# Fitting an antibody to a WYL domain

How does an antibody grip a surface that mixes aromatic rings, positive charges and exposed backbone? Rings invite close packing, charges invite acidic partners, and backbone groups need precisely placed hydrogen bonds. This is the problem posed by a site, built largely from strands and loops, on a WYL domain-containing protein from Geomicrobium.

Target sequence: MQTILENSCVKRQKLCMIYKSESGNFTKRVVLIQTYDDRLINAWCFKSQAYRRFLRKNILAIEPVNTYG

Starting antibody Fv: VH: QVHLVQSGSELKKPGASVKVSCKASGYGAKLKPVKWVRQAPGQGLEWMGWILAQILEPAYAQGFTGRFVFSLDTSVDTAFLEISSLKTEDTGIYYCATEEEIKVLVGEKDHDFIEVWGRGTLVTVSS VL: QSVLTQPPSASGTPGQSVNISCSGSSSNIGNNDVYWYQQLPGTAPKLLIYRNDLRQSGVPDRFSGSKSDTSASLAISGLRSEDEADYYCATDDDNSPVKLFGGGTKLTVL

All structures and changes in binding described here come from computational prediction rather than laboratory measurement. H: and L: mark the antibody's heavy and light chains, numbered sequentially along each chain, and unprefixed residues belong to the target. Each trial modifies the incumbent, the best design so far, and is compared with it.

## 1. What happens when H:K35N in CDR-H1 joins L:D92W in CDR-L3?

Predicted affinity decreases sharply, and the starting design stays. H:Lys35 originally hydrogen-bonds to the Gln49 backbone, while L:Asp92 rests against Lys47 and Ser48. Asparagine may be too short, or tryptophan too bulky, but the variant has no reliable pose to distinguish these explanations.

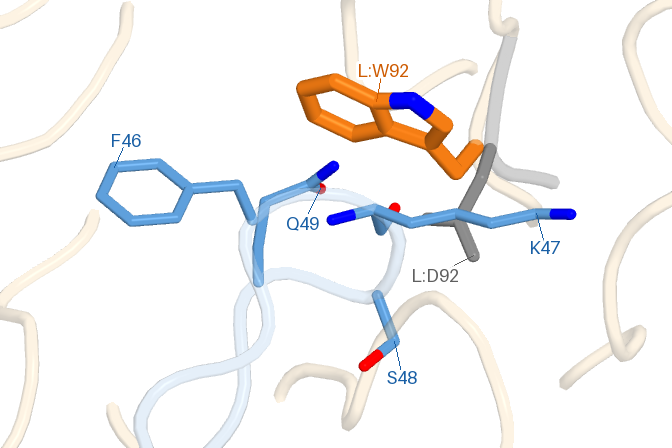
L:D92W, overlaid on the earlier pose near Phe46 through Gln49, with the old side chain gray, the new one orange and target residues blue. Here and below, any dashes link polar atoms that lie close in one sampled model; the text goes by what most predictions agree on, which may be fewer bonds.

## 2. How does H:Q54R in CDR-H2 fare with L:D92E?

The predicted effect is strongly positive, and both substitutions enter the incumbent. H:Gln54 hydrogen-bonds to Tyr51 and the Ile33 backbone. Arginine gives up Tyr51, keeps Ile33, and adds bonds to Gln34 and the backbone of Ser8 and Cys9. Its reach and multiple donors plausibly outweigh repulsion from nearby Arg12. The longer L:Glu92 also adds a hydrogen bond, to Ser48, so neither substitution can take sole credit.

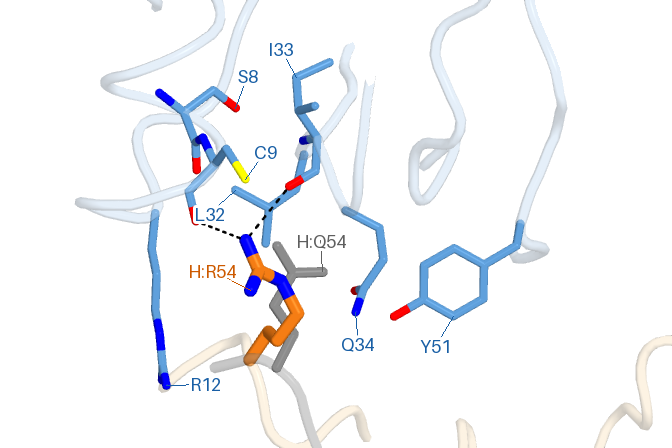
H:Q54R among Ser8, Cys9, Arg12, Ile33, Gln34 and Tyr51.

## 3. What follows from H:K35S together with L:K99T in CDR-L3?

Predicted affinity falls steeply, so the pair is discarded. In the incumbent, H:Lys35 bonds to the Gln49 backbone and L:Lys99 to the Ser48 backbone. No dependable pose emerges for the variant, but short hydroxyl side chains probably cannot span the distances these lysines cover.

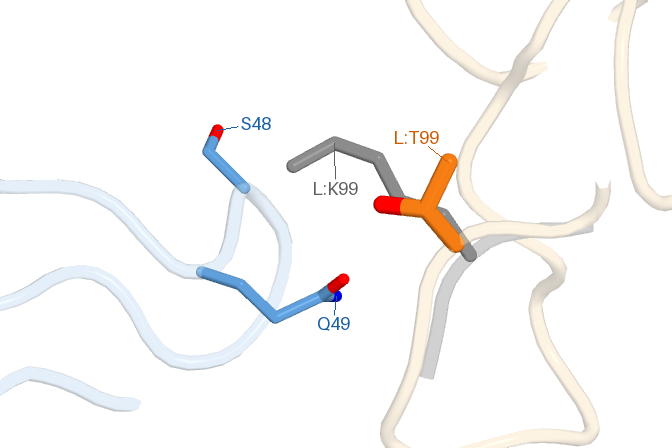
L:K99T, overlaid on the earlier pose beside Ser48 and Gln49.

## 4. Where does H:E99S in CDR-H3 lead when paired with L:V98L?

It leads to a large decrease in predicted affinity, and neither is kept. H:Glu99 lies against Ala50 and bonds to the Tyr51 backbone, whereas L:Val98 only grazes Gln49. Serine's lack of reach is a reasonable suspect, although the pose is uncertain and the leucine could contribute.

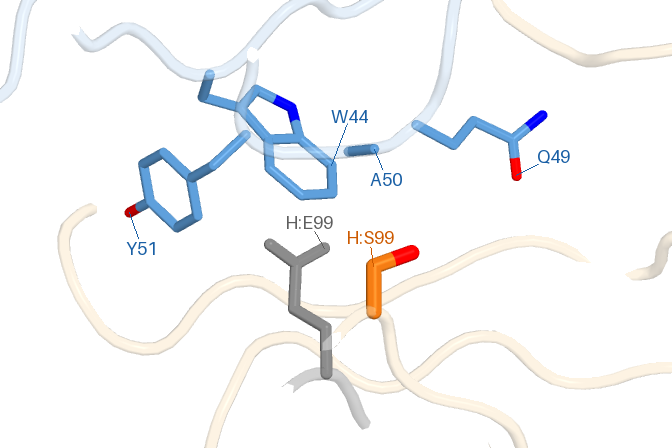
H:E99S near Trp44, Gln49, Ala50 and Tyr51.

## 5. What does H:P33S do in CDR-H1?

Predicted affinity increases, and serine is carried forward. Proline touches both Trp44 and Tyr51, while serine touches only Trp44. However, H:Lys32 now meets Tyr51 and H:Asp112 meets Arg53. Removing the proline ring may let neighboring residues settle more favorably.

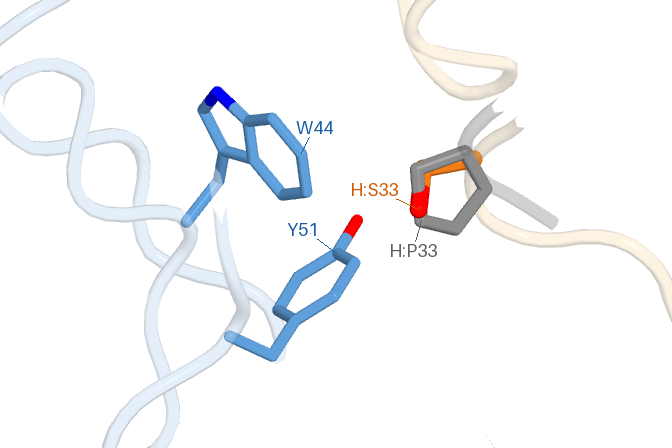
H:P33S beside Trp44 and Tyr51.

## 6. How does the interface respond to H:E99F with L:K99H?

The predicted effect is strongly negative, leaving the incumbent in place. Phenylalanine still contacts Tyr51 but cannot make glutamate's hydrogen bond to its backbone, and it loses Ala50. L:His99 bonds to the backbone of Lys47 instead of Ser48, and the bond from H:Lys35 to Gln49 disappears. New contacts from H:Glu108 to Tyr19 and Ser21 apparently cannot repay this disruption.

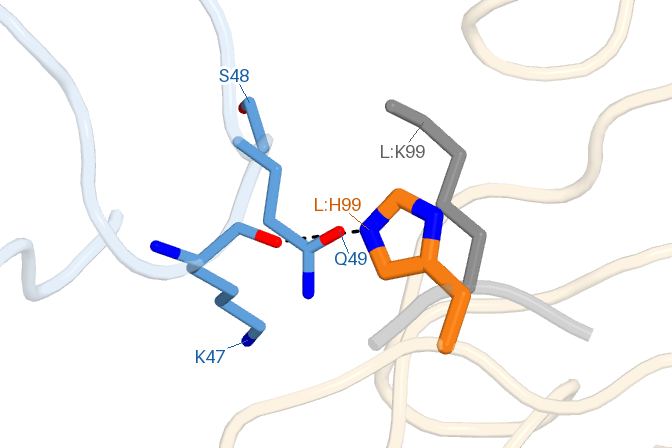
L:K99H beside Lys47, Ser48 and Gln49.

## 7. What comes of the single substitution H:R54H?

Predicted affinity decreases greatly, and arginine stays. Its side chain bonds to the backbone of Cys9 and Ile33, while the histidine variant cannot be placed with confidence. A shorter, mostly neutral ring would ease repulsion from Arg12, so the result suggests that reach and hydrogen bonding matter more here.

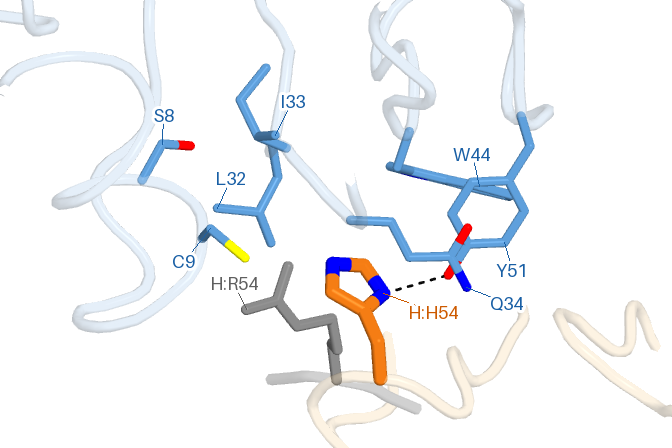
H:R54H near Ser8, Cys9, Leu32, Ile33 and Gln34.

## 8. What difference does H:D112W make in CDR-H3?

Predicted affinity is essentially unchanged, so the incumbent keeps aspartate. Both residues lie against Arg53, but only aspartate hydrogen-bonds to its backbone. A broad aromatic face against arginine may make up for the missing bond.

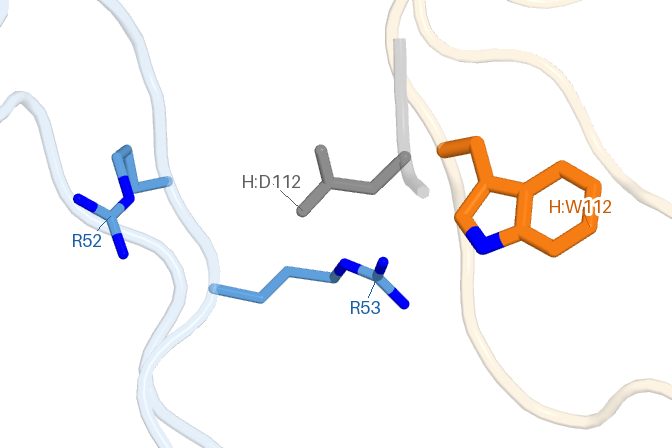
H:D112W beside Arg52 and Arg53.

## 9. How do H:L52F and H:R54S work together in CDR-H2?

Their predicted effect is negative and large, and both are dropped. Phenylalanine keeps leucine's contact with Trp44 but trades Tyr51 for Phe46. Serine bonds to Arg12 yet loses arginine's links to Cys9 and Ile33. The antibody shifts, gaining a salt bridge from L:Asp94 to Lys47 while losing the one from H:Glu101 to Arg53 and the contact between H:Trp50 and Trp44. Either added bulk or lost reach could drive the movement.

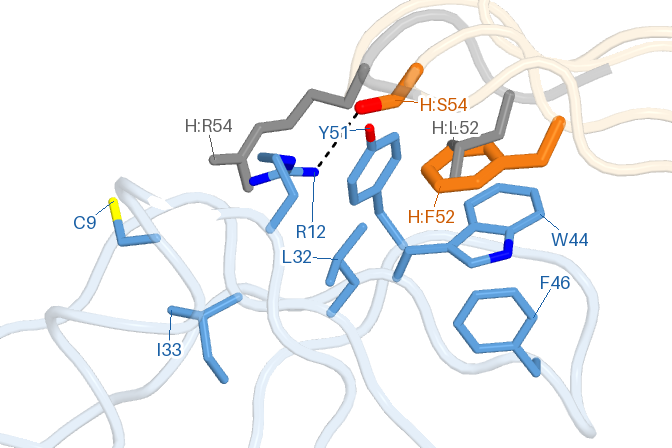
H:R54S and H:L52F near Cys9, Arg12, Ile33, Trp44, Phe46 and Tyr51.

## 10. What results from H:I55L in CDR-H2 plus L:P97E in CDR-L3?

Predicted affinity decreases, and the incumbent stands. Leucine retains isoleucine's contact with Leu32 but exchanges Arg12 for Phe46. L:Glu97 preserves the hydrogen bond that proline makes to Gln49 through its own backbone. Altered packing or a looser loop might be responsible, but the contacts offer no clear explanation.

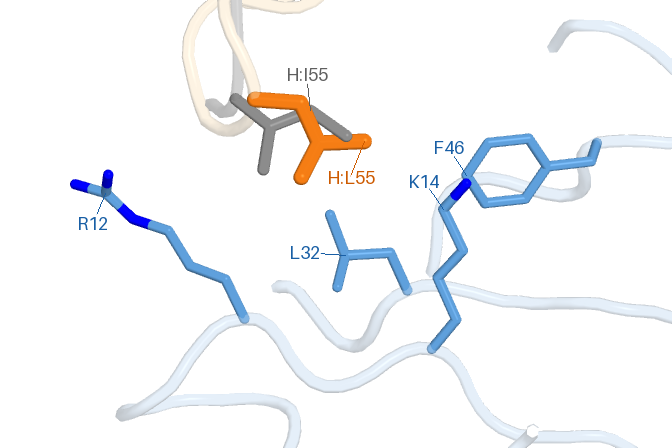
H:I55L among Arg12, Lys14, Leu32 and Phe46.

## 11. What does H:S33K bring to CDR-H1?

It brings a steep decrease in predicted affinity and is rejected. Serine fits against Trp44, whereas lysine yields no trustworthy pose. A long, charged side chain probably has too little room beside this ring.

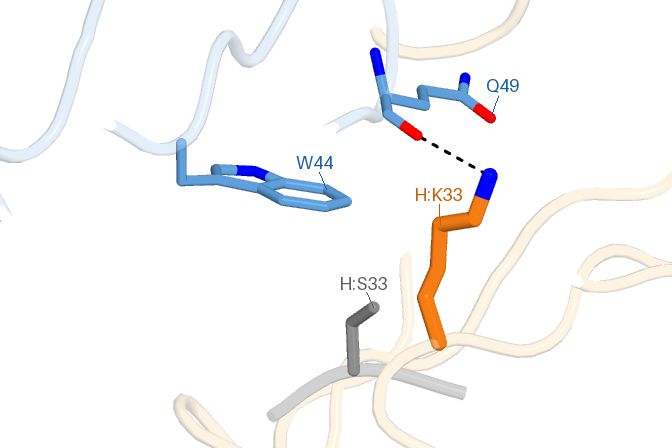
H:S33K near Trp44 and Gln49.

## 12. What is the effect of L:Y35N in CDR-L1?

The predicted effect is markedly negative, so tyrosine remains. It only brushes Ser48, and asparagine makes no consistent target contact. Yet across the interface, H:Leu52 and H:Glu99 both lose Tyr51, even as H:Ser33 gains it. The tyrosine may support the arrangement of the binding loops, a role that its direct contacts would conceal.

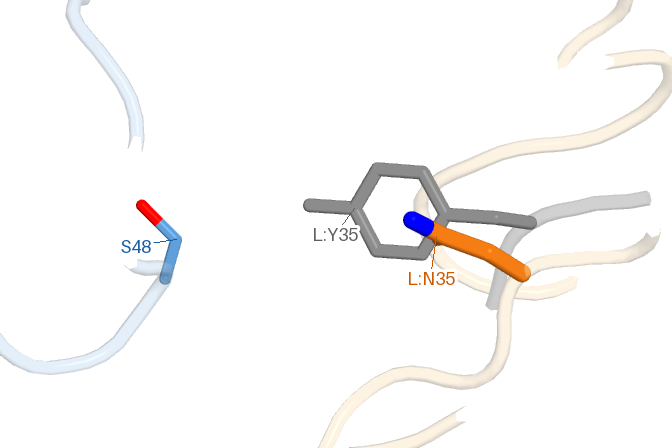
L:Y35N near Ser48.

## 13. What happens with H:P58T in CDR-H2?

Predicted affinity increases, and threonine joins the incumbent. Neither residue touches the target consistently, so contacts do not explain the gain. Replacing proline may relax the backbone next to the binding loop.

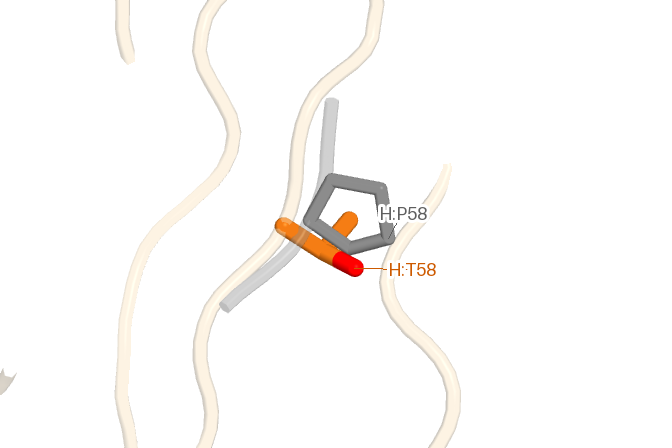
H:P58T, with no target residue close enough to be drawn.

## 14. How does CDR-H3 take H:E99Q with H:G107S?

The predicted effect is positive, and both are carried forward. Glutamine preserves the packing on Ala50 and Tyr51 and restores the Tyr51 backbone bond, which glutamate no longer makes in the incumbent. A neutral amide of the same length may be easier to bury. H:Ser107, like glycine, only skims Arg39, though it could contribute through loop shape. The gain comes despite H:Asp112 losing its bond to the Arg53 backbone and L:Glu92 losing a salt bridge with Lys47.

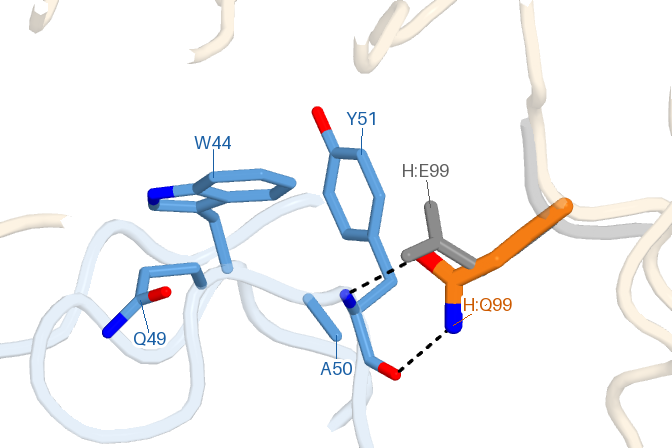
H:E99Q near Trp44, Gln49, Ala50 and Tyr51.

## 15. What does the isomer swap H:L52I do?

Predicted affinity holds about level, and leucine is retained. Isoleucine keeps Trp44 and Phe46 but loses Tyr51, while H:Glu57 picks up Phe46. Either aliphatic shape seems able to cover this aromatic patch.

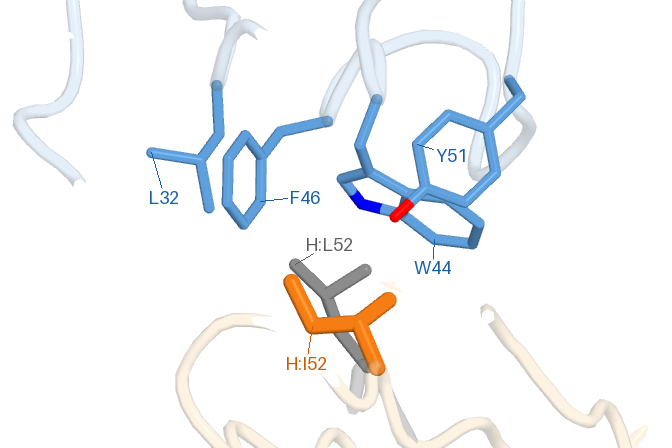
H:L52I among Leu32, Trp44, Phe46 and Tyr51.

## 16. What do H:S33H and L:E92W produce together?

Predicted affinity drops substantially, and neither is adopted. Histidine still touches Trp44, and tryptophan still meets Lys47 and Ser48, exchanging glutamate's Ser48 hydrogen bond for one to the Lys47 backbone. Farther away, H:Gln99 loses Ala50, and H:Phe113 loses Tyr51 and Arg52. One or both larger rings may push CDR-H3 out of position.

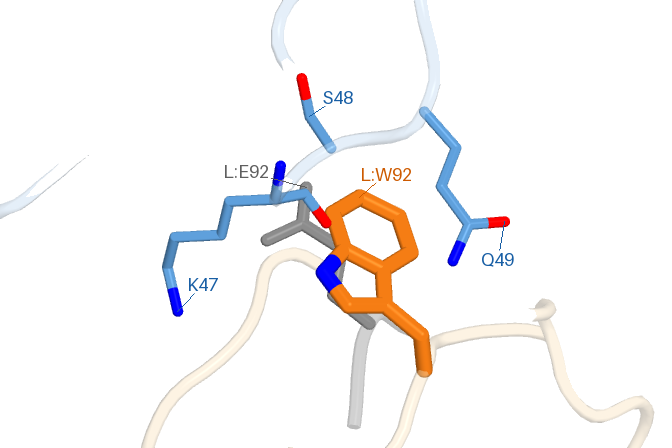
L:E92W beside Lys47, Ser48 and Gln49.

## What this target wants from a binder

The best design comes from trial 14 and carries H:P33S, H:Q54R, H:P58T, H:E99Q, H:G107S and L:D92E. Its interface is confidently modelled, and its predicted affinity is far above the starting design's.

Final antibody Fv: VH: QVHLVQSGSELKKPGASVKVSCKASGYGAKLKSVKWVRQAPGQGLEWMGWILARILETAYAQGFTGRFVFSLDTSVDTAFLEISSLKTEDTGIYYCATQEEIKVLVSEKDHDFIEVWGRGTLVTVSS VL: QSVLTQPPSASGTPGQSVNISCSGSSSNIGNNDVYWYQQLPGTAPKLLIYRNDLRQSGVPDRFSGSKSDTSASLAISGLRSEDEADYYCATEDDNSPVKLFGGGTKLTVL

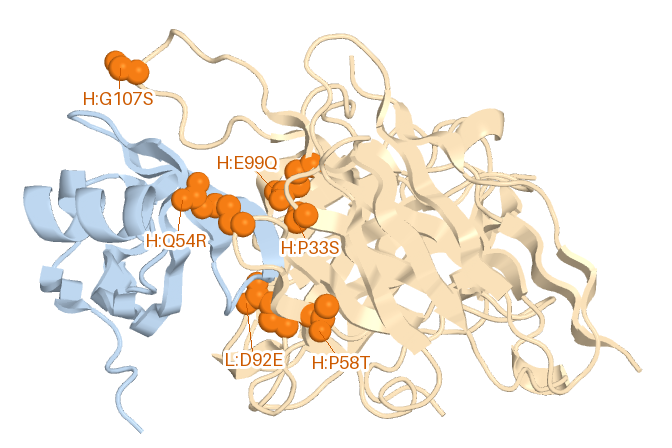
The final complex, with the target pale blue, the binder pale orange and side chains that differ from the start as orange spheres.

The predictions favor hydrophobic cover for Trp44, Phe46 and Tyr51, supplied by H:Trp50, H:Phe113 and leucine or isoleucine at H:52, with a small serine at H:33. They also favor long polar side chains that reach the target's backbone: H:Arg54 for Cys9, H:Lys35 for Gln49 and H:Gln99 for Tyr51. L:Glu92 and the backbones of L:Pro97 and L:Lys99 hold Ser48 and Gln49. Acidic residues meet the positive charges, with H:Glu57 at Lys14 and H:Glu101 and H:Asp112 at Arg53, although H:112 also tolerates tryptophan. Behind the main contacts, tyrosine is preferred at L:35 and threonine at H:58.

The clearest substitutions to avoid are lysine at H:33, histidine at H:54 and asparagine at L:35. Shortening H:Lys35 or H:99, replacing L:Lys99 and placing tryptophan at L:92 also look unfavorable in the predictions, though each appears only alongside another substitution.